The target is the YhzD-like protein from Laceyella.

Target sequence: MYHMTVYSENGEVLIDQAVEAATDAAAKQEAHRLLQEKGYETKPHRVFHRTGRLVMFKPHQFDTKTSKATI

Starting nanobody, numbered sequentially like the target: QVQLAETGGGLVQPGGARTLSCAASESIDRFVFMGWYRQAPGKPRELVAEINGEGEKYYGDSLKGRFTISRDNAANTVNLQMNNLAPEDTALYYCNAISLRGGRTRPYWGQGTQVTVSS

Predicted complex (target, then binder):
């Protein structure tokens, strides 16, 4: 079981869902497809196995003003 | 409601070392990720270090191997060892934890502990 989160630059959740895949490679491929479909490639995101093993990771850099907490 | 409490901040001289601790009000085994972020005045908050439930560690790009994150299950803390500190490490350091329950993630943040590096 894999999971995916994507955040806006303000820290709002854009995607928070399971990713159906049998392997890390399949999960990465499906997550990349979803990122491209939504245009979210440059947004902060995580794709991970249920144990916390990261498959894809782009950490957030918060705006210094009124950013909400993310991730 | 999960609470995270940071300790270990303070004033330190350049080249010095410091250990930050984050205590959680629930077992740290319940989080898929725990870690540390920092924010210097006028800059965005950035990842310092993160550790997952399997013990894998991830570090921010600018740390140059000076920082080490670890879990202490007996104390129920996640710790950040910082070595060879420099003025650019001056920041408010935040503990972060992420749970995954019912198909949803939930982040938790501490209030932060200040580390100030100056002579």
């Amino acid at each position: 079981m894999y999971h995916m989160t994507v955040y806006s630059e303000n820290g709002e959740v854009l995607i928070d869902q399971a990713v159906e895949a049998a392997t890390d490679a399949a999960a990465k491929q499906e997550a990349h497809r979803l990122l491209q479909e939504k245009g979210y490639e440059t947004k902060p995101h995580r794709v991970f196995h249920r144990t916390g093993r990261l498959v894809m990771f782009k950490p957030h850099q918060f705006d210094t003003k009124t950013s909400k907490a993310t991730i | 409601q999960v609470q995270l409490a940071e300790t270990g901040g303070g004033l330190v001289q350049p080249g010095g070392a410091r250990t930050l601790s984050c205590a959680a009000s629930e077992s740290i085994d319940r989080f898929v990720f725990m870690g540390w972020y920092r924010q210097a005045p006028g800059k965005p908050r950035e990842l310092v270090a993160e550790i997952n439930g399997e013990g894998e560690k991830y570090y921010g790009d600018s740390l140059k191997g000076r920082f080490t994150i670890s879990r202490d299950n007996a104390a129920n803390t996640v710790n950040l060892q910082m070595n060879n500190l420099a003025p650019e490490d001056t920041a408010l350091y935040y503990c972060n934890a992420i749970s995954l329950r019912g198909g949803r993630t939930r982040p938790y943040w501490g209030q932060g502990t200040q580390v100030t590096v100056s002579s």

All structures and effects of sequence changes described here are computed, not measured.

The first variant is V32I/N96S/L100R. The binder's Val32, in CDR1, rests on target Phe48. In CDR3, Asn96 grazes target Ile71, and Leu100 lies against target His3 and Phe48. Should these substitutions favour binding or disfavour it?

Prediction: They disfavour it, and no reliable binding arrangement emerges. A charged arginine may suit the aromatic Phe48 surface less well than leucine, but the three substitutions cannot be separated. The starting design remains the current lead.

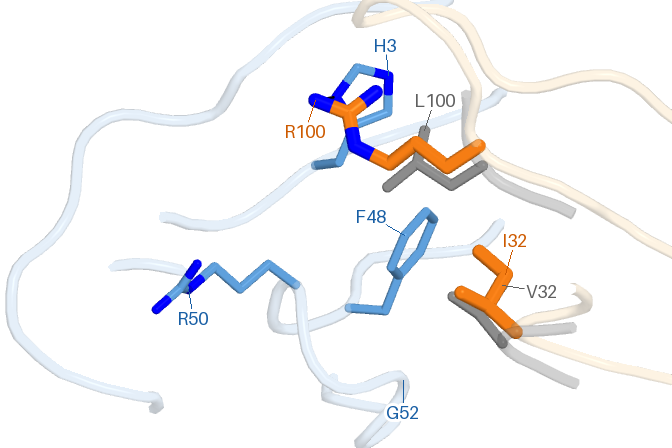
V32I and L100R near target His3, Phe48, Arg50 and Gly52, with old side chains in gray, new ones in orange and target residues in blue. The close-ups each come from a single predicted structure, whose polar contacts are dashed; the discussion ignores those that don't recur across predictions.

Next comes E50F/G53Q/T105N. In CDR2, Glu50 forms a salt bridge with target Arg46, and Gly53 brushes target Thr51. In CDR3, Thr105 contacts target Thr5 and Asp16, hydrogen-bonding to the latter through both side chain and backbone. Would you expect a stronger or a weaker complex?

Prediction: Neither, so the variant is not kept. Phe50 lies against target Arg46, Leu54 and Phe57, and Gln53 makes a backbone hydrogen bond with target Thr51. Asn105 trades the side-chain bond to target Asp16 for one to Tyr7, while binder Pro107 leaves target Ile71. Gains and losses may cancel.

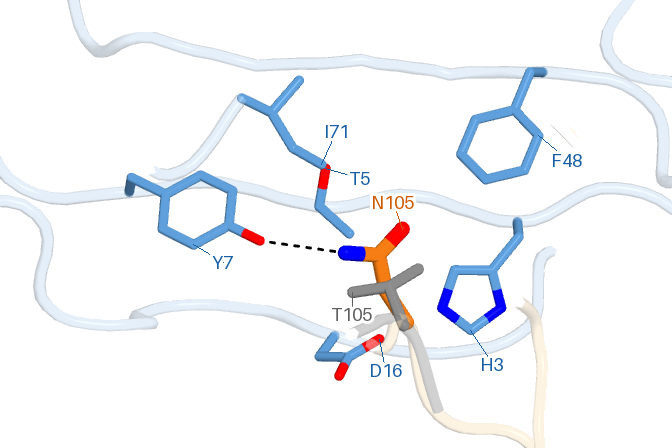
T105N among target His3, Thr5, Tyr7 and Asp16.

Up, down or flat: how is binding expected to move with E50P, which replaces the glutamate paired with target Arg46?

Prediction: Down, with no dependable placement on the target. The phenylalanine variant also lacks the salt bridge, so lost charge is an incomplete explanation. Proline has no backbone NH and may distort the strand leading into CDR2.

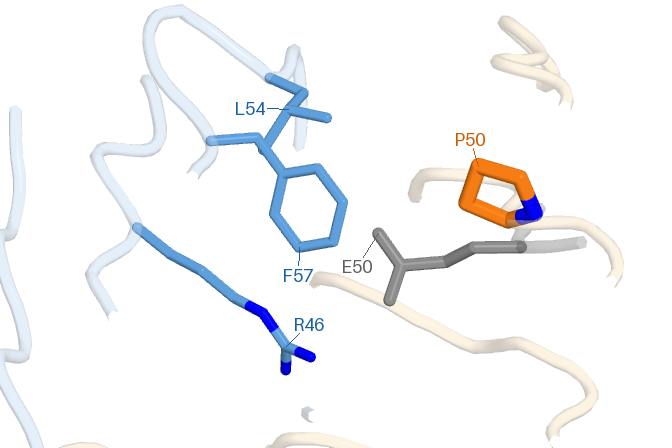
E50P beside target Arg46, Leu54 and Phe57.

E50D shortens that same partner of target Arg46 by one carbon. Is this likely to favour binding or disfavour it?

Prediction: Neither, it seems, and Glu50 stays. Aspartate still makes the salt bridge. Binder Tyr37 gains a hydrogen bond to target Arg46 and Leu100 reaches target Arg50, while Pro107 loses target Ile71. Either acid appears able to serve.

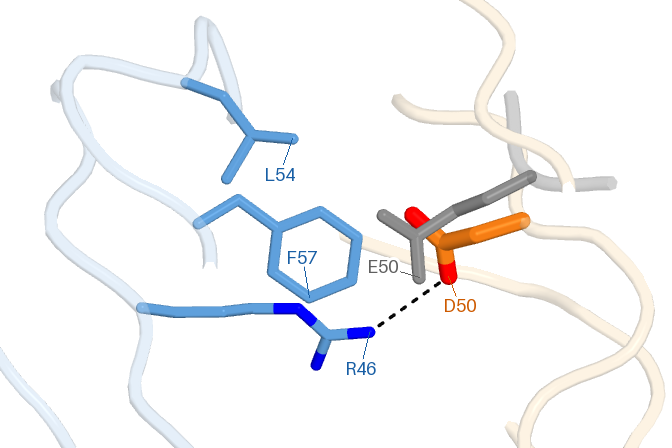
E50D with target Arg46, Leu54 and Phe57.

Now take F33M/G53I/G103Y. Phe33, in CDR1, sits against target Arg46, Phe48, Gly52 and Leu54. Gly53 only skims target Thr51, as CDR3's Gly103 does target His3 and Asp16. Does the modelled complex strengthen or weaken?

Prediction: It weakens greatly, and the binder cannot be placed with confidence. Flexible methionine may be a poor substitute for a flat ring, though bulk at either glycine position could also be responsible.

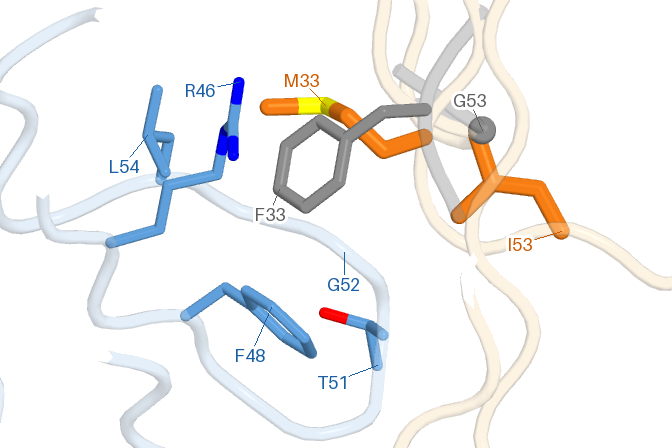
F33M and G53I near target Arg46, Phe48, Thr51, Gly52 and Leu54.

F33D/E56I/L100Y changes Phe33 in that same patch, Leu100 against target His3 and Phe48, and CDR2's Glu56, which lightly meets target Arg53 and Leu54. Is predicted binding up, down or flat?

Prediction: Down, again without a trustworthy structure. Aspartate might in principle pair with target Arg46, but burying a charge beside target Phe48 and Leu54 is probably costly. The other substitutions may share the blame.

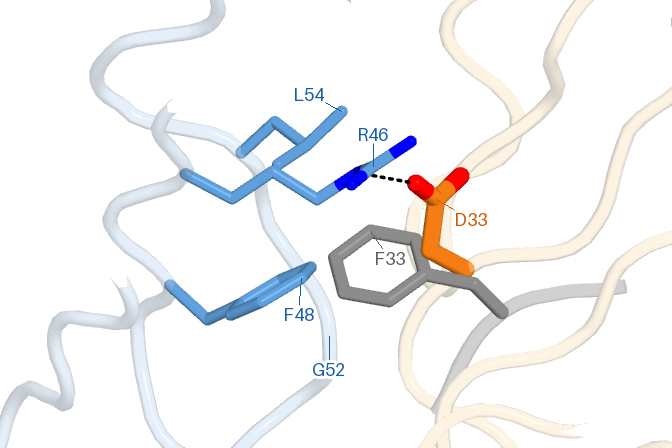
F33D facing target Arg46, Phe48, Gly52 and Leu54.

Consider E54L/G103D/P107D. CDR2's Glu54 contacts and hydrogen-bonds to target Thr51 and makes a salt bridge with target Arg53. In CDR3, Gly103 is at the fringe of target His3 and Asp16, and Pro107 leans on target Ile71. Should this favour binding or disfavour it?

Prediction: It favours it, and this variant becomes the current lead. Binder Leu54 gives up the polar bonds but stays against target Thr51. Asp103 forms a salt bridge with target Arg50, and Asp107 both contacts and hydrogen-bonds to target Tyr7. Framework Tyr37 also settles onto target Pro59 and His60, bonding to the latter's backbone. These gains plausibly outweigh the losses, though no one substitution can take the credit.

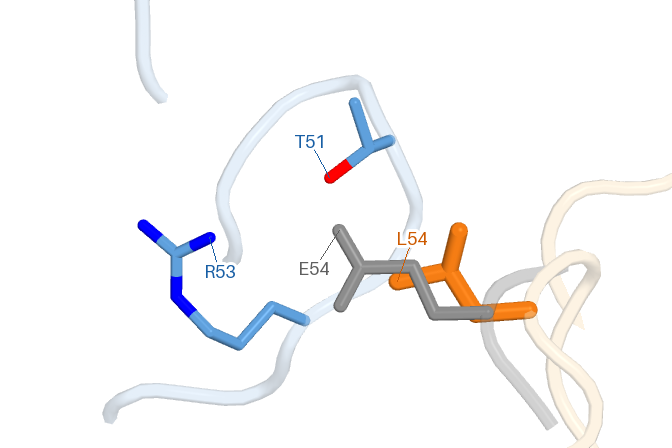
E54L next to target Thr51 and Arg53.

From this lead comes V32Y/L100G/D107P. Val32 now just reaches target Phe48 and Arg50, Leu100 covers target His3, Phe48 and Arg50, and Asp107 bonds to target Tyr7. Would the complex be expected to strengthen or weaken?

Prediction: It weakens sharply, leaving no credible arrangement. Glycine removes a nonpolar side chain, proline cannot make aspartate's hydrogen bond, and tyrosine may crowd the interface. Any of these could matter.

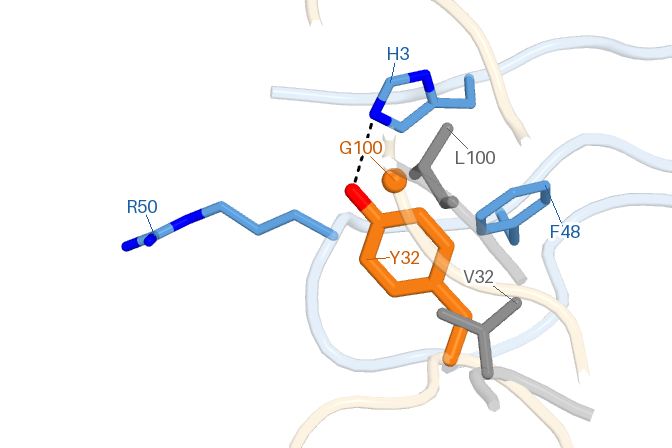
V32Y and L100G near target His3, Phe48 and Arg50.

F33L alone puts leucine in place of the ring that meets target Arg46, Phe48, Gly52 and Leu54. Up, down or flat for modelled binding?

Prediction: Far down, with no well-defined complex. Here the loss belongs to one position. Since leucine is also hydrophobic, the patch seems to need the breadth and flatness of an aromatic ring, which methionine and aspartate likewise lack.

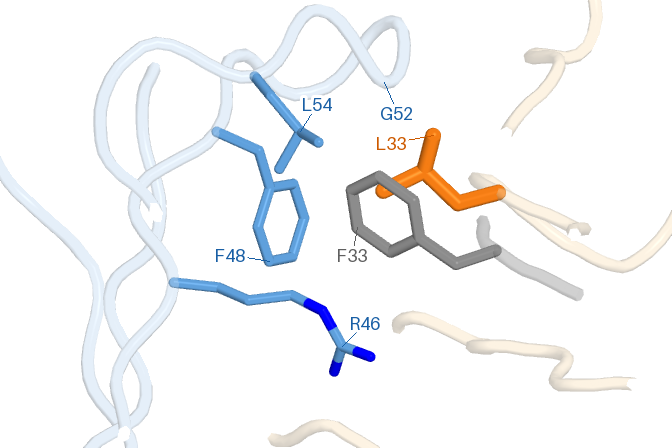
F33L against target Arg46, Phe48, Gly52 and Leu54.

In CDR2, Asn52 nestles against target Gly52 and hydrogen-bonds to its backbone. Is N52S likely to favour binding or disfavour it?

Prediction: Neither, it seems, so Asn52 stays. Serine only grazes target Gly52. The hydrogen bond appears dispensable, at least when the replacement is small and polar.

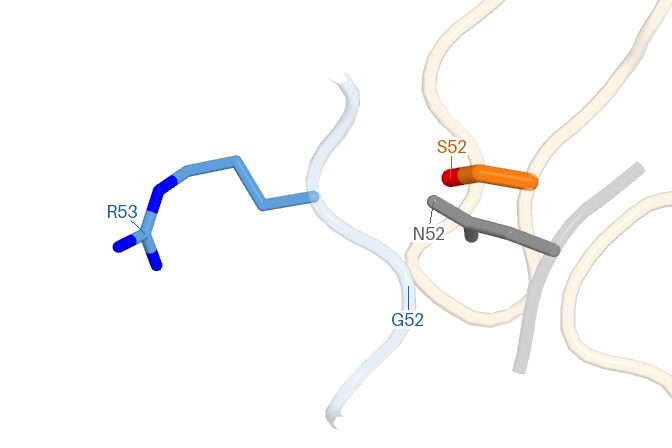
N52S beside target Gly52 and Arg53.

D107S replaces the CDR3 aspartate that contacts and hydrogen-bonds to target Tyr7. Should the complex strengthen or weaken?

Prediction: It weakens. Ser107 leaves target Tyr7 and merely brushes target Ile71, and binder Tyr37 loses its hold on target Pro59 and His60. The longer, charged aspartate probably accepts tyrosine's hydrogen bond more readily and helps seat the neighbouring framework.

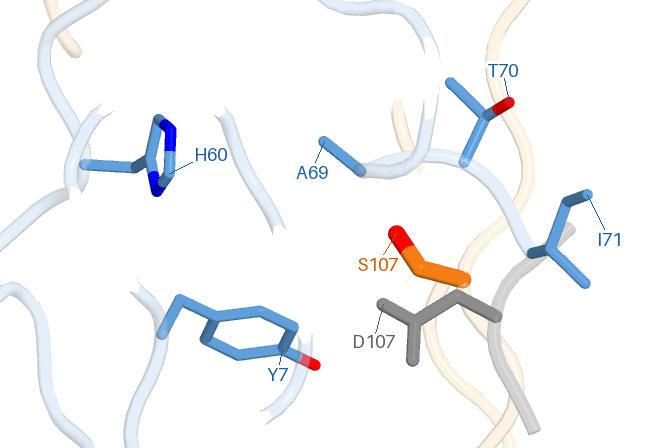
D107S with target Tyr7, His60 and Ile71.

CDR3's Gly102 makes a backbone hydrogen bond to target Arg50. With G102R, is predicted binding up, down or flat?

Prediction: Flat, and the glycine stays. Arg102 finds no lasting contact with the target. The backbone bond seems to add little, and the long side chain may simply point into solvent.

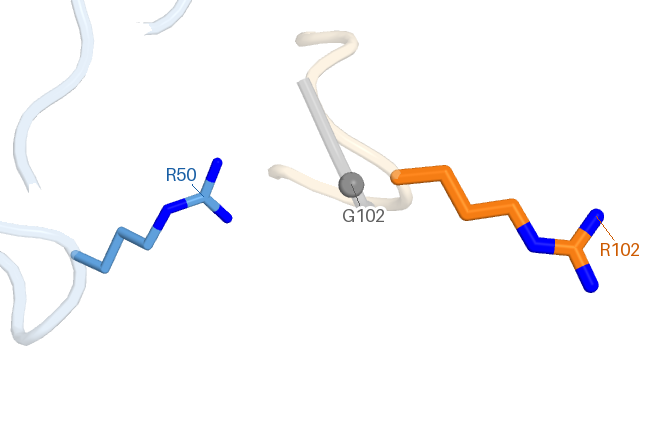
G102R near target Arg50.

N52I returns to the asparagine that lies on target Gly52 and bonds to its backbone. Do you expect it to favour binding or disfavour it?

Prediction: It disfavours it. Ile52 turns to target Leu54, and binder Tyr58 gains target Phe57, but Phe33 loses target Gly52 and Glu50 loses target Phe57. Since serine is tolerated without the hydrogen bond, the likelier problem is branched, nonpolar bulk disturbing its neighbours.

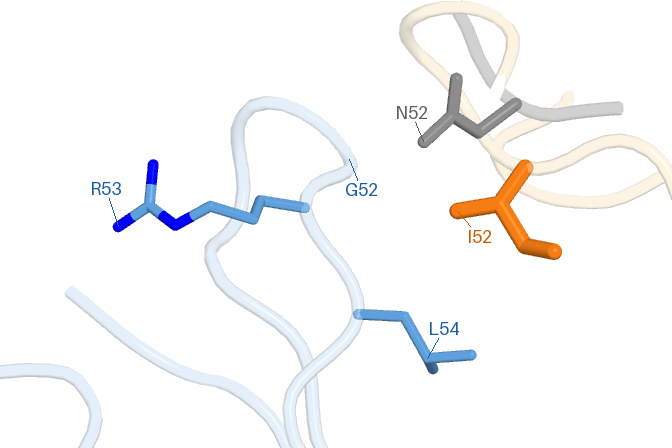
N52I among target Gly52, Arg53 and Leu54.

The binder's Leu54 rests on target Thr51. Does L54Q strengthen or weaken the modelled complex?

Prediction: It does neither, and leucine is retained. Glutamine makes only a glancing contact with target Thr51. This suggests that leucine's nonpolar contact is not what sets the current lead apart.

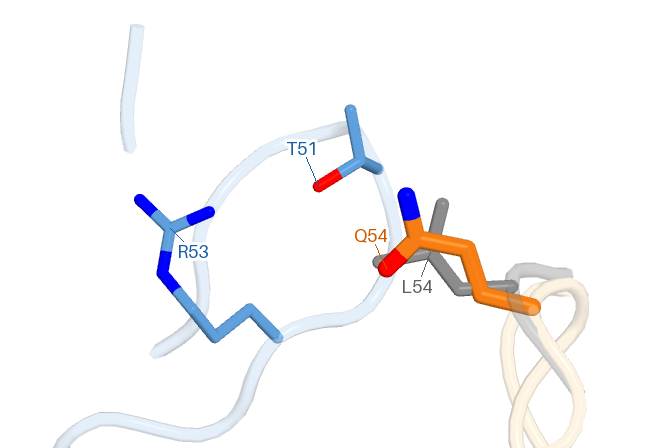
L54Q beside target Thr51 and Arg53.

Tyr58, in CDR2, lies against target Leu54. Up, down or flat: what should Y58T do to binding?

Prediction: Up, making this variant the current lead. Thr58 contacts target Phe57 instead. The smaller side chain may let this edge of the binder fit more comfortably, though the exchange of contacts does not fully explain the gain.

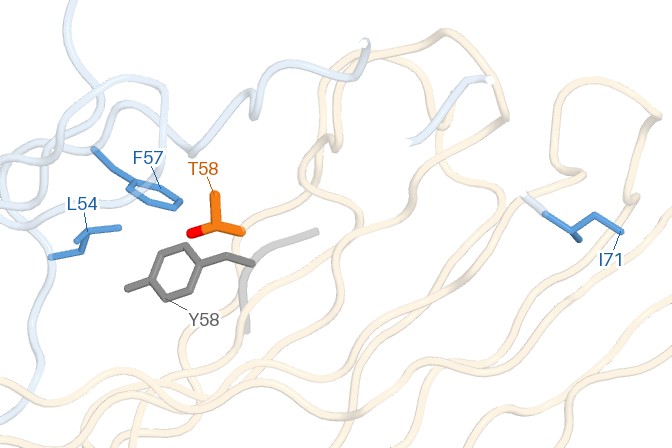
Y58T with target Leu54, Phe57 and Ile71.

In this lead, Gly102 still bonds through its backbone to target Arg50. Is G102S expected to favour binding or disfavour it?

Prediction: Neither, it seems, and it is not adopted. Serine, like arginine, holds no persistent target contact. With both a small and a large replacement tolerated, this position looks permissive.

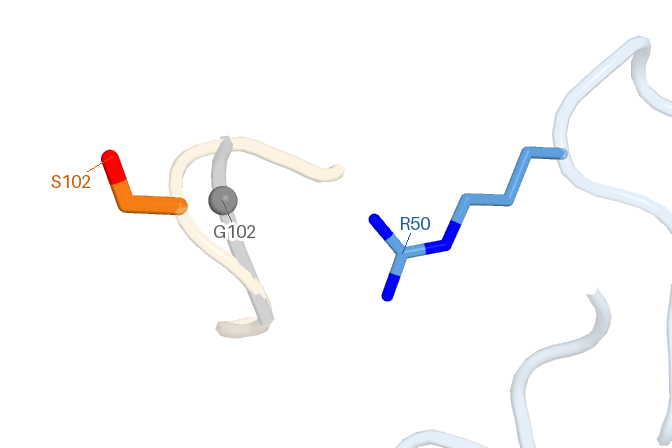
G102S near target Arg50.

R30S/G53S/K57T changes Arg30 in CDR1 and Gly53 and Lys57 in CDR2, none of which consistently touches the target in the current lead. Should the complex strengthen or weaken?

Prediction: It does neither, so the lead stands. Ser53 adds a hydrogen bond to the backbone of target Thr51, while Ser30 and Thr57 remain out of contact. An exposed hydrogen bond may gain little because it replaces one to water.

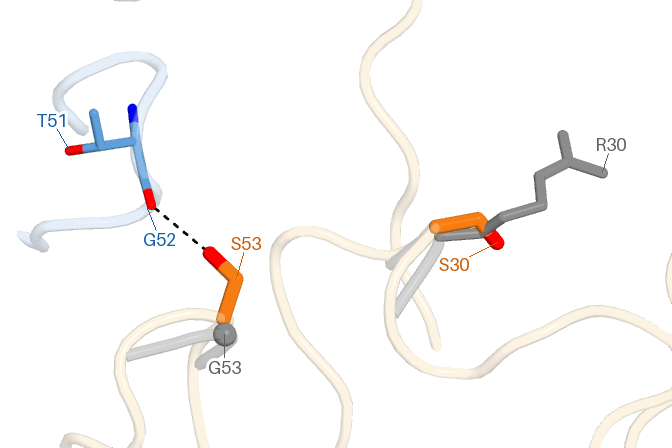
G53S and R30S, shown with target Thr51 and Gly52.

Now V32I/T58F/L100F. Val32 sits on target Phe48, Thr58 on target Phe57, and Leu100 on target His3, Phe48 and Arg50. Is modelled binding up, down or flat?

Prediction: Down. Ile32 and Phe100 keep their predecessors' partners, while Phe58 moves to target Leu54, as tyrosine did. Binder Arg104 gains target Asp16, but Thr105 no longer lies snugly against it, and Asp103 loses its salt bridge to target Arg50. Extra bulk may displace CDR3, and the ring at 58 may undo threonine's benefit, but these effects cannot be separated.

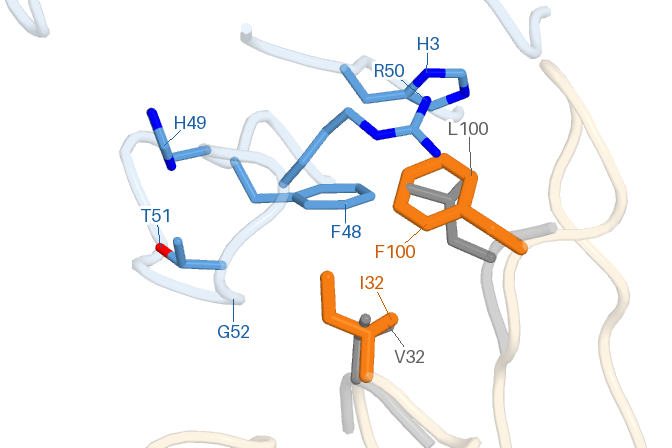
L100F and V32I near target His3, Phe48 and Arg50.

V32I/F33L/I98V changes Val32 on target Phe48, Phe33 against target Arg46, Phe48, Gly52 and Leu54, and CDR3's Ile98, which skims target Tyr7 and Arg46. Should this favour binding or disfavour it?

Prediction: It strongly disfavours it. Ile32 keeps target Phe48 and Val98 grazes target Arg46, but Leu33 retains only target Leu54. Binder Leu100, Gly102 and Asp103 all lose target Arg50. New polar bonds, from Asn96 and Asp107 to target Arg46 and from Thr105 to target Thr5, do not compensate. The missing ring is the likeliest cause, given the large loss with F33L alone.

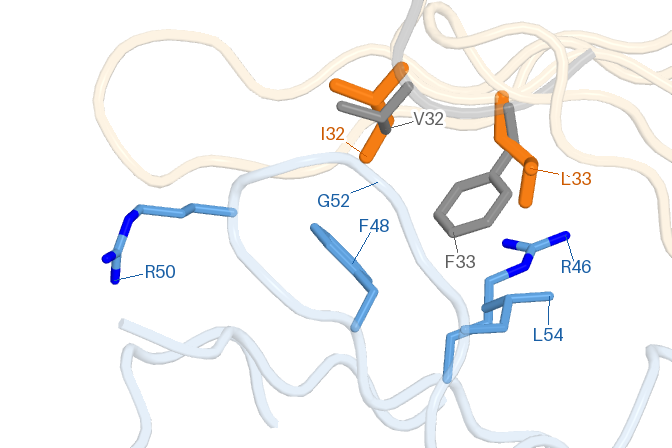
F33L and V32I with target Arg46, Phe48, Arg50, Gly52 and Leu54.

The best design overall carries E54L/Y58T/G103D/P107D. It is predicted to bind far better than the starting nanobody, with moderate confidence in the modelled interface.

Final sequence: QVQLAETGGGLVQPGGARTLSCAASESIDRFVFMGWYRQAPGKPRELVAEINGLGEKTYGDSLKGRFTISRDNAANTVNLQMNNLAPEDTALYYCNAISLRGDRTRDYWGQGTQVTVSS

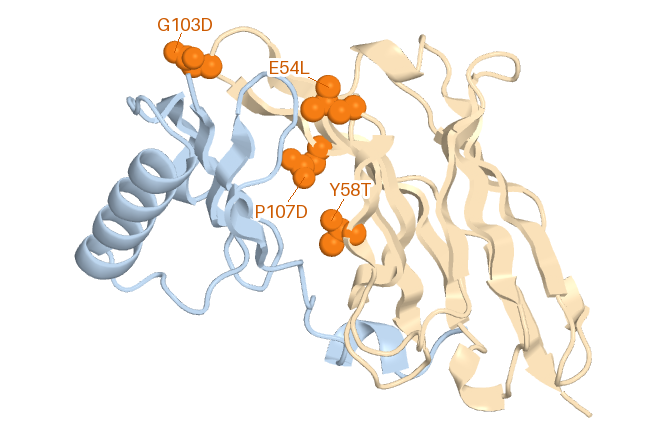
The whole final complex, with the target in pale blue, the binder in pale orange and side chains that differ from the start as orange spheres.

What does this target want from a binder? Above all, the predictions favour an aromatic ring at binder position 33, set against target Arg46, Phe48, Gly52 and Leu54. Beside it, Val32 and Leu100 cover target Phe48. Every variant altering either fares worse, although neither is changed alone.

Around this core, the predictions favour aspartate at 107 for target Tyr7, compact threonine at 58 for target Phe57, and a small polar residue at 52. Asp103 pairs with target Arg50 and Thr105 with target Asp16, but their individual worth is untested. Position 50 accepts either acid opposite target Arg46, and perhaps phenylalanine, while 54 and 102 tolerate change. The framework extends the modelled interface: Tyr37, Pro44, Arg45, Leu47 and Trp109 lie along the target's stretch from Phe57 to Phe62, and Gly42 and Gln39 bond to target Thr64 and Ser67.

The predictions argue against losing the ring at 33, and against proline at 50, isoleucine at 52, serine at 107 and a large aromatic at 58. Added hydrogen bonds at the margins bring no evident predicted benefit, so preserving the fit around Phe33 comes first.